# Substitutions in a nanobody designed against a type 1 fimbrial protein

The target is a bacterial type 1 fimbrial protein, and the binder is a nanobody of 125 residues.

Target sequence: MIKKTLAMILIAGSMFAFAGDGETMDVKGEIVDMSCYVSHGARGEKHAKCAMGCAKKGLPIGVLTESGDLYLIIENHDNADAYAAAKEKAASTVTVQGTVFEKNGMKAIQVAAIIE

Starting nanobody: QVQLQESGGGLVQAGGSLRLSCAASGGAISNYAMGWFRQAPGKEREFVAASDRGGDVTYYADSVRGRFTISRDNAKNTVYLEMNSLKPEDTAVYYCAADRAKDLRSRKVEGYDFWGQGTQVTVSS

Computed backbone of the complex, before any changes:
């Protein structure tokens, strides 16, 4: 218990972050427009037209979990169809499958598939 | 400290299904990332699946993705592993584990602080 935490801290301070980086994960949440959600808390059905419109304009989208974690959705150019599918699900609750990254406090998921 | 107890193992034919349960006491699983590991005879303990504290984020070993599902019910303080399309190579003792490091989701045994005693799953051909 303590040995695990101490060993990881002592051996790999910056390497500690690699334990979860680049892993394929399933993240369940609502697809939100990042601009409207971050600046105004806009989410849910009442804001669906705004979210869909912003996604069509190419503004950043994210997945917001029920527990309040927010992941920026990023495109894999080798799988643009998955990103397009995510944009179509703005304001919907879906499961985003993809590779998760975290840098400087920002969590992101490079989307591979959308599961309803 | 949290204590974990697995149940639901048994003998099943290939292609069958089982649901494992991991009941926790002495601590709320809502404070832990939870994982399932397994150990076949003569092999090292290996990662199967994990869930973050809220259950919103899950991940799986490639060998089980699409067949196994981890879930949790924080109100019942219980974690589940639903195993479908079982194969003889899934035969192992299955262990439930809890990770106190809240933002870490580890595939390694060393990443988990608390362990159950295990439940045997045997898949016959």
């Amino acid at each position: 218990m303590i040995k695990k935490t101490l060993a990881m801290i002592l051996i790999a301070g910056s390497m500690f972050a690699f334990a979860g980086d680049g892993e394929t994960m399933d993240v369940k949440g609502e697809i939100v427009d990042m601009s409207c959600y971050v600046s105004h808390g806009a989410r849910g059905e009442k804001h669906a037209k705004c979210a869909m419109g912003c996604a069509k304009k190419g503004l950043p989208i994210g997945v917001l979990t029920e527990s309040g974690d927010l992941y920026l959705i990023i495109e894999n150019h080798d799988n643009a169809d998955a990103y397009a599918a995510a944009k179509e699900k703005a304001a919907s609750t879906v499961t985003v499958q993809g590779t998760v990254f975290e840098k400087n406090g920002m969590k992101a998921i490079q989307v591979a598939a959308i599961i309803e | 400290q949290v204590q974990l107890q697995e149940s639901g193992g048994g003998l099943v034919q290939a292609g069958g299904s089982l649901r494992l349960s991991c009941a926790a006491s002495g601590g709320a699983i809502s404070n832990y990332a939870m994982g399932w590991f397994r150990q076949a005879p003569g092999k090292e303990r290996e990662f199967v699946a994990a869930s973050d504290r809220g259950g919103d984020v899950t991940y799986y070993a490639d060998s089980v993705r699409g067949r196994f599902t981890i879930s949790r019910d924080n109100a019942k303080n219980t974690v589940y592993l639903e195993m479908n399309s079982l194969k003889p190579e899934d035969t192992a003792v299955y262990y439930c584990a809890a990770d106190r490091a809240k933002d870490l989701r580890s595939r390694k045994v060393e990443g988990y602080d608390f362990w159950g005693q295990g439940t045997q799953v045997t898949v016959s051909s």

The site on the target includes a strand from Glu23 to Lys28, a short helical stretch before it, and the region from Thr65 to Tyr71. Numbering is sequential along each chain and follows no antibody scheme. All structures here are computed, and each gain, loss or tie in binding is likewise a prediction rather than a measurement.

Each variant is built on the reference, the best design so far, and compared with it. Substitutions are always in the binder, and target residues are marked as such.

## Ser56, Met59 and Gln99

With serine in place of Asp56, methionine in place of Tyr59 and glutamine in place of Asp99, the variant scores far above the starting design.

In CDR2, Ser56 keeps the backbone hydrogen bond to target Lys28 and the packing against target Thr65, but gives up the hydrogen bonds to target Ser67. Met59 lies against target Met25, as tyrosine did, and also reaches target Glu23. In CDR3, Gln99 loses a salt bridge to target Lys4. A flexible, nonpolar methionine may fit the strand better, but the pose also shifts, so credit cannot be assigned. All three substitutions carry forward.

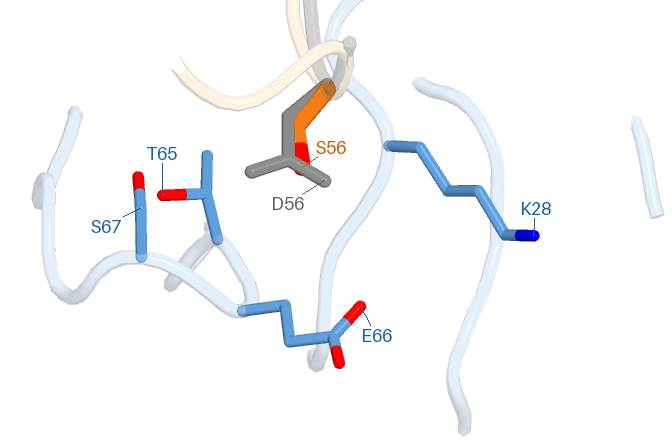
Serine in place of Asp56 near target Lys28, Thr65, Glu66 and Ser67, with the old side chain gray, the new one orange and the target's residues blue. Dashes in these pictures mark polar contacts in a single prediction; the description keeps to bonds found in a majority of the models.

## Trp54, Ile58 and Met110

Combining tryptophan in place of Gly54, isoleucine in place of Thr58 and methionine in place of Glu110 is computed to be unfavorable.

Trp54 gains packing against target Ser67, Ile58 keeps the backbone hydrogen bond to target Asp26, and position 110 stays away from the target. The contacts do not explain the decline, although replacing a flexible glycine could strain CDR2. The reference stands.

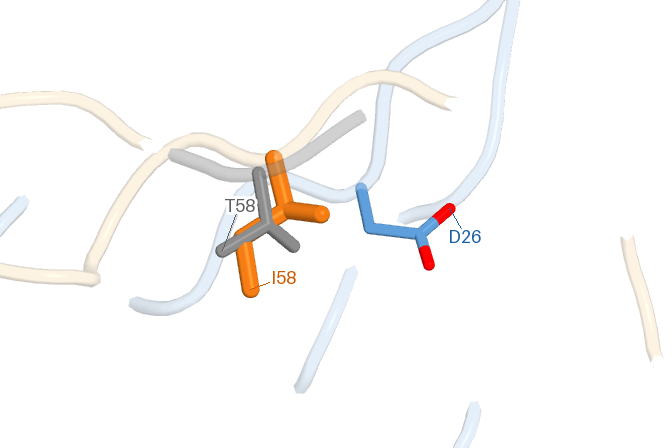
Isoleucine in place of Thr58, with target Asp26.

## Arg54, Ile105 and Gly107

A variant with arginine in place of Gly54, isoleucine in place of Arg105 and glycine in place of Arg107 scores below the reference.

Arg54 now touches target Ser67 and Ile105 touches target Met25. Glycine, however, has no side chain to maintain Arg107's packing and salt bridge with target Glu23. That loss plausibly outweighs the new contacts, and none of these substitutions is kept.

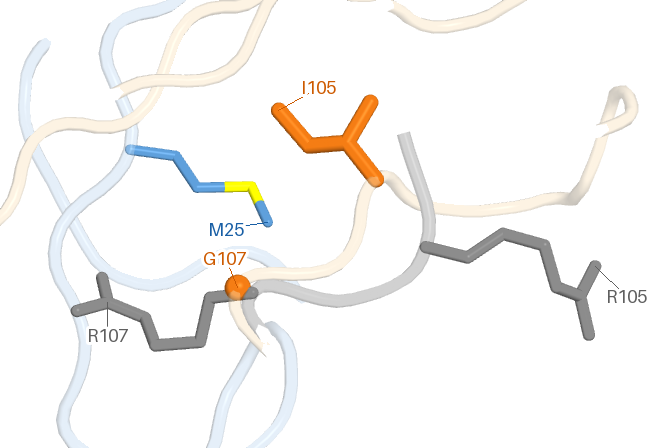
Isoleucine in place of Arg105 and glycine in place of Arg107 near target Met25, with the old binder laid onto the new pose.

## Arg103, Lys105 and Arg110

Arginine in place of Asp103, lysine in place of Arg105 and arginine in place of Glu110 are together predicted to be tolerated, scoring about level with the reference.

Asp103 has no steady contact in this reference. Arg103 forms a salt bridge with target Glu102 but also presses against the positive target Lys107, so attraction and repulsion may cancel. Lys105 only grazes target Glu23, and Arg110 finds no partner. The reference is unchanged.

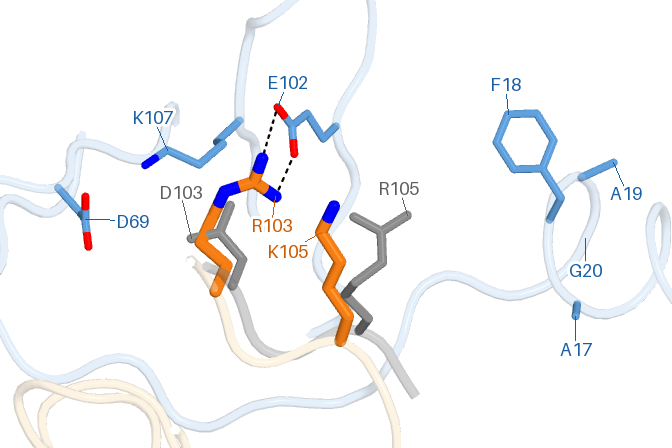
Arginine in place of Asp103 and lysine in place of Arg105, with target Ala17 to Gly20, Asp69, Glu102 and Lys107.

## Lys28 and Tyr59

Lysine in place of Ala28, paired with tyrosine in place of Met59, is computed to be unfavorable.

Binder position 28, in CDR1, makes no steady contact in either form. The restored Tyr59 still rests on target Met25 but lacks methionine's contact with target Glu23. This points toward methionine as the better fit, though the lysine could contribute indirectly. Both substitutions are dropped.

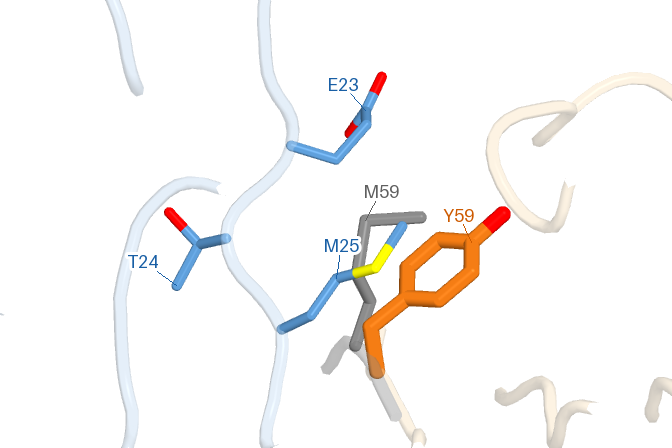
Tyrosine in place of Met59, with target Glu23, Thr24 and Met25.

## Asp56, Tyr59 and Met107

With aspartate in place of Ser56, tyrosine in place of Met59 and methionine in place of Arg107, the design scores far below the reference.

Asp56 regains hydrogen bonds to target Ser67 but sits near the like charge of target Glu66. Tyr59 this time spans target Glu23 to Met25, so contact extent alone cannot explain methionine's apparent advantage. Met107 trades the salt bridge with target Glu23 for packing on target Met25. Poorer charge matching is a likely cause, and the reference stays.

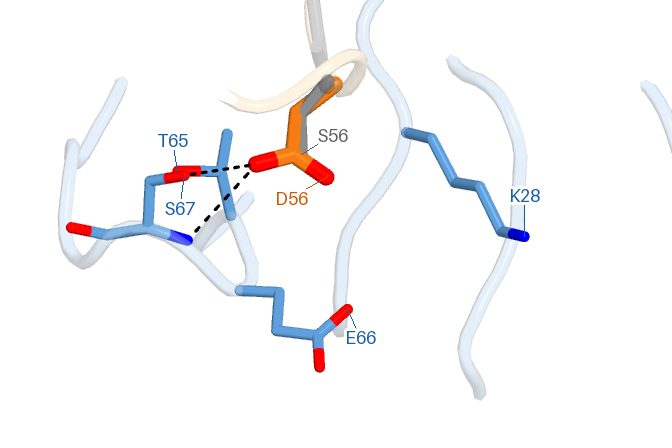
Aspartate in place of Ser56, with target Lys28, Thr65, Glu66 and Ser67.

## Leu58 and Ile104

Leucine in place of Thr58 with isoleucine in place of Leu104 is predicted to be advantageous.

Leu58 preserves the backbone hydrogen bond to target Asp26. Leu104 had no steady contact, whereas Ile104 packs against target Met25, which binder Val57 and Met59 also touch. Covering more of this nonpolar side chain is a reasonable explanation, though the two substitutions are not separated. This variant becomes the reference.

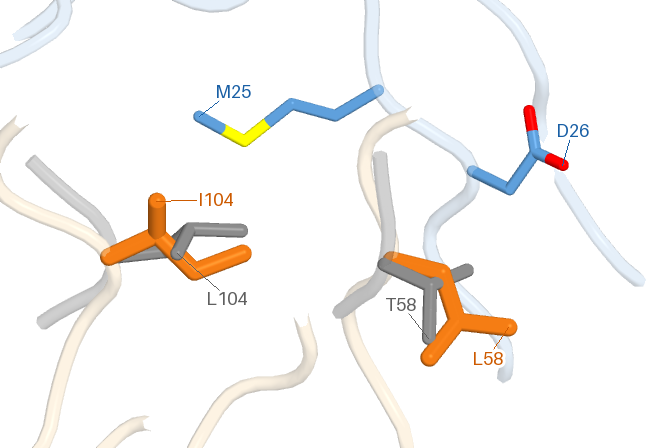
Leucine in place of Thr58 and isoleucine in place of Leu104, with target Met25 and Asp26.

## Ile58 and Leu107

The variant carrying isoleucine in place of Leu58 and leucine in place of Arg107 scores below the new reference.

The backbone bond from position 58 to target Asp26 persists, and framework Arg65 of the binder gains a hydrogen bond to the backbone of target Thr24. Leu107 packs against target Ala19 and Glu23 but cannot form a salt bridge. Nonpolar contact seems a poor replacement for that charge pair, and the variant is set aside.

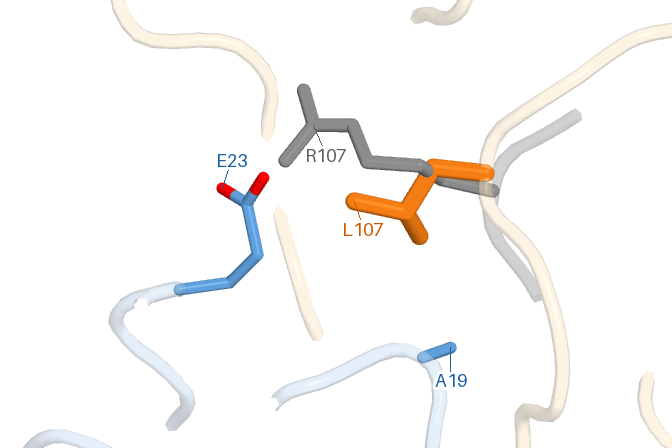
Leucine in place of Arg107, with target Ala19 and Glu23.

## His59, Val104 and His107

Histidine in place of Met59, valine in place of Ile104 and histidine in place of Arg107 are together predicted to be strongly damaging.

Both histidines hydrogen-bond to target Glu23, but histidine is mostly neutral and the salt bridge disappears. The pose shifts, and the shorter Val104 and binder Val57 both lose target Met25. New contacts from binder Arg65 to target Thr24, and from binder Arg105 to target Met25, apparently do not compensate. The reference holds.

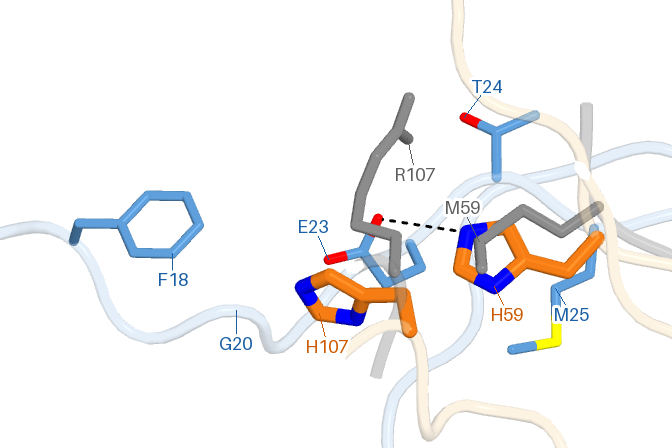
Histidines in place of Met59 and Arg107, with target Phe18, Gly20 and Glu23 to Met25.

## Pro57, Tyr58 and Met104

With proline in place of Val57, tyrosine in place of Leu58 and methionine in place of Ile104, the variant scores far below the reference.

No reliable pose emerges, so new contacts cannot be described. In the reference, Val57 nestles against target Met25, Val27 and Tyr71, between binder residues that bond to the target backbone. Proline's constrained ring could distort this strand-like pairing. Nothing carries forward.

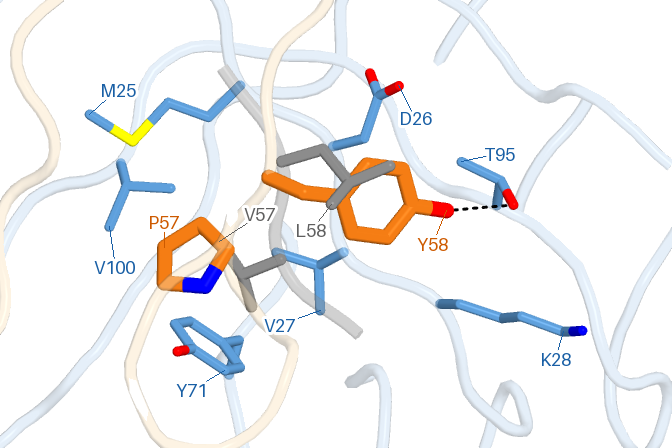
Proline in place of Val57 and tyrosine in place of Leu58, with target Met25 to Lys28 and Tyr71.

## Lys105 and Ala106

Lysine in place of Arg105 plus alanine in place of Ser106 is computed to be highly unfavorable.

Position 105 exchanges glancing contact with target Phe18 to Gly20 for a brush with target Ala17, and position 106 has no steady partner before or after. The clearer losses are next door: Ile104 leaves target Met25, and Asp103 loses the salt bridge to target Lys107 that it makes in this reference. Since Lys105 appeared in a tolerated variant earlier, this combination may disturb the shape of CDR3. The reference is retained.

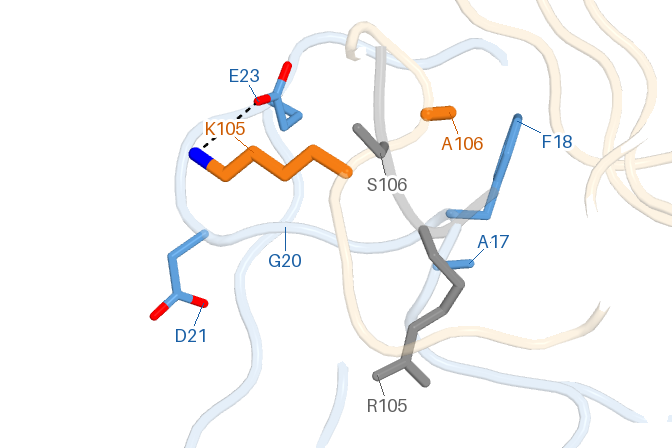
Lysine in place of Arg105 and alanine in place of Ser106 near target Ala17, Phe18, Gly20, Asp21 and Glu23, with the old binder laid onto the new pose.

## Thr52 and Pro56

Threonine in place of Asp52 with proline in place of Ser56 is predicted to be severely damaging.

Removing Asp52 could relieve repulsion from target Asp69, but the model cannot place this binder with confidence. Proline lacks an amide hydrogen and restricts the backbone, so it may upset the pairing of position 56 with target Lys28. Neither substitution is kept.

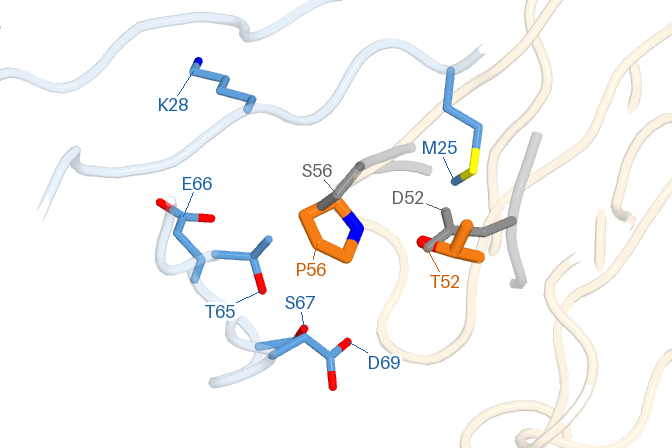
Proline in place of Ser56 and threonine in place of Asp52, with target Met25, Lys28, Thr65 to Ser67 and Asp69.

## Gly56, Glu103 and Leu107

A design with glycine in place of Ser56, glutamate in place of Asp103 and leucine in place of Arg107 scores far below the reference.

Gly56 keeps the backbone bond to target Lys28 but loses target Thr65. Glu103 retains the salt bridge to target Lys107 and the proximity to target Asp69, while also approaching the like charge of target Glu102. Leu107 merely skims target Glu23, with no salt bridge. Each change could cost something, and the reference remains.

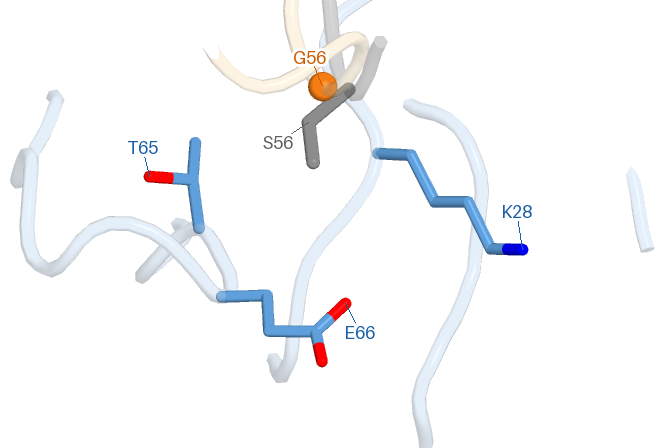
Glycine in place of Ser56, with target Lys28, Thr65 and Glu66.

## Gly52, Pro57 and Asn103

Glycine in place of Asp52, proline in place of Val57 and asparagine in place of Asp103 are computed to be very unfavorable as a set.

The binding pose is too uncertain to interpret. Neutral Asn103 could not keep the salt bridge to target Lys107, and this second unresolved pose with Pro57 strengthens the suspicion that proline disrupts CDR2. The variant is discarded.

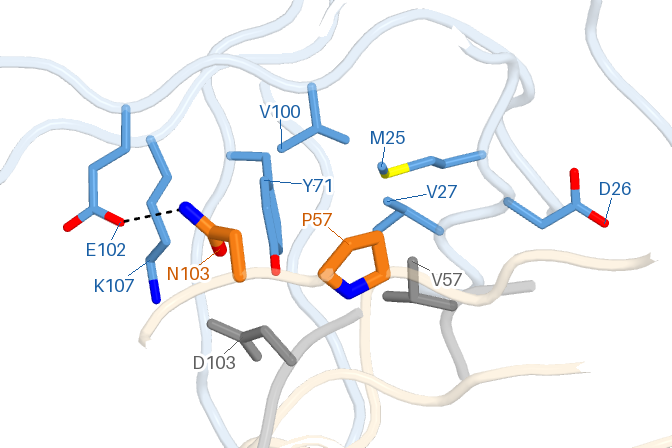
Proline in place of Val57 and asparagine in place of Asp103, with target Met25 to Val27, Tyr71, Glu102 and Lys107.

## Thr28, Tyr56 and Gly106

With threonine in place of Ala28, tyrosine in place of Ser56 and glycine in place of Ser106, the variant scores above the reference.

Tyr56 keeps the backbone bond to target Lys28, extends its packing from target Thr65 across Glu66 and Ser67, and hydrogen-bonds to that glutamate. An uncharged ring with a hydroxyl suits this polar, acidic loop. Binder Thr28 has no steady contact, and Gly106 only brushes target Phe18 and Gly20, so tyrosine is the likeliest contributor, although it is not tested alone. All three enter the reference.

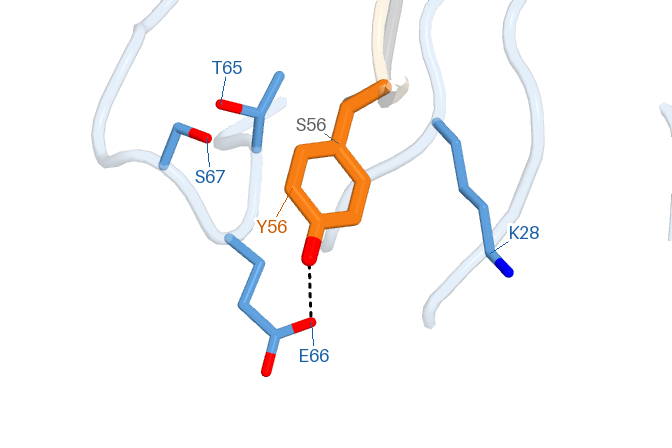
Tyrosine in place of Ser56, with target Lys28, Thr65, Glu66 and Ser67.

## Leu56 and Tyr106

Leucine in place of Tyr56 with tyrosine in place of Gly106 is predicted to be strongly damaging.

The model settles on no trustworthy pose. Leucine has no hydroxyl to offer target Glu66, and a bulky Tyr106 might crowd target Phe18 and Gly20. Either could be responsible, and the reference is kept.

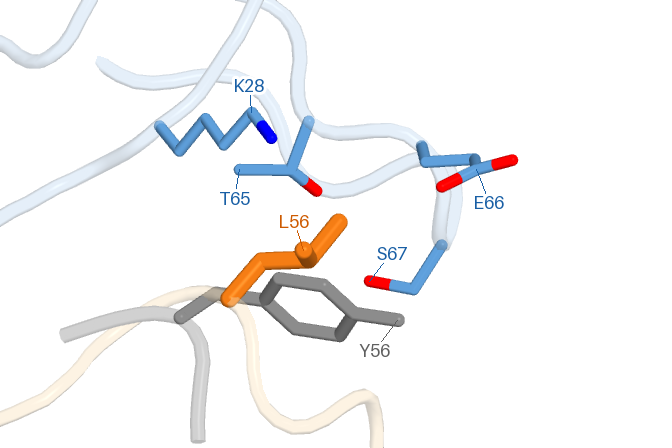
Leucine in place of Tyr56, with target Lys28, Thr65, Glu66 and Ser67.

## The final design

The best design overall carries Thr28, Tyr56, Leu58, Met59, Gln99, Ile104 and Gly106. It scores far above the start, and its interface is predicted with confidence.

Final nanobody: QVQLQESGGGLVQAGGSLRLSCAASGGTISNYAMGWFRQAPGKEREFVAASDRGGYVLMYADSVRGRFTISRDNAKNTVYLEMNSLKPEDTAVYYCAAQRAKDIRGRKVEGYDFWGQGTQVTVSS

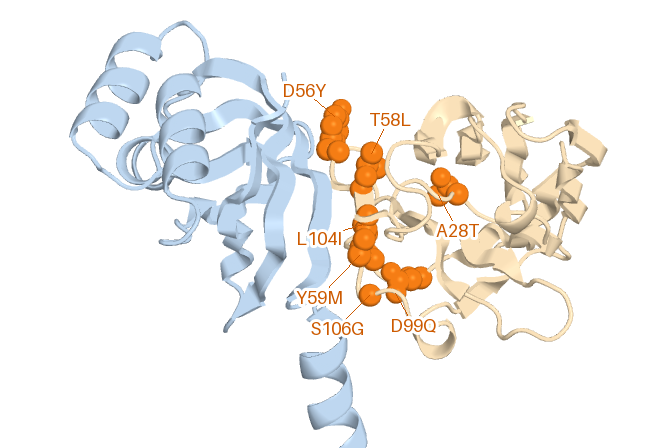
The whole final complex, with the target pale blue, the binder pale orange and side chains that differ from the start as orange spheres.

## What this target wants from a binder

The predictions favor a CDR2 that pairs with the target strand, through backbone bonds from binder positions 56 and 58 to target Lys28 and Asp26. Tyrosine at 56 adds packing and a hydrogen bond along the target's Thr65 to Ser67 stretch. Leucine is the preferred residue at 58, although its contacts do not show why. Around target Met25, the favored side chains are nonpolar: binder Val57, Met59 and Ile104.

Complementary charges surround this core. Binder Arg107 pairs with target Glu23, and every variant that replaces it scores lower. In the final model, binder Arg53 also pairs with target Asp69, binder Arg65 with target Asp26, and binder Asp103 with target Lys107.

The predictions argue against proline at 56 or 57, aspartate or glycine at 56, replacing Gly54 with a bulky residue, and trading the Arg107 salt bridge for packing. Because substitutions always come in groups, each of these preferences remains an inference.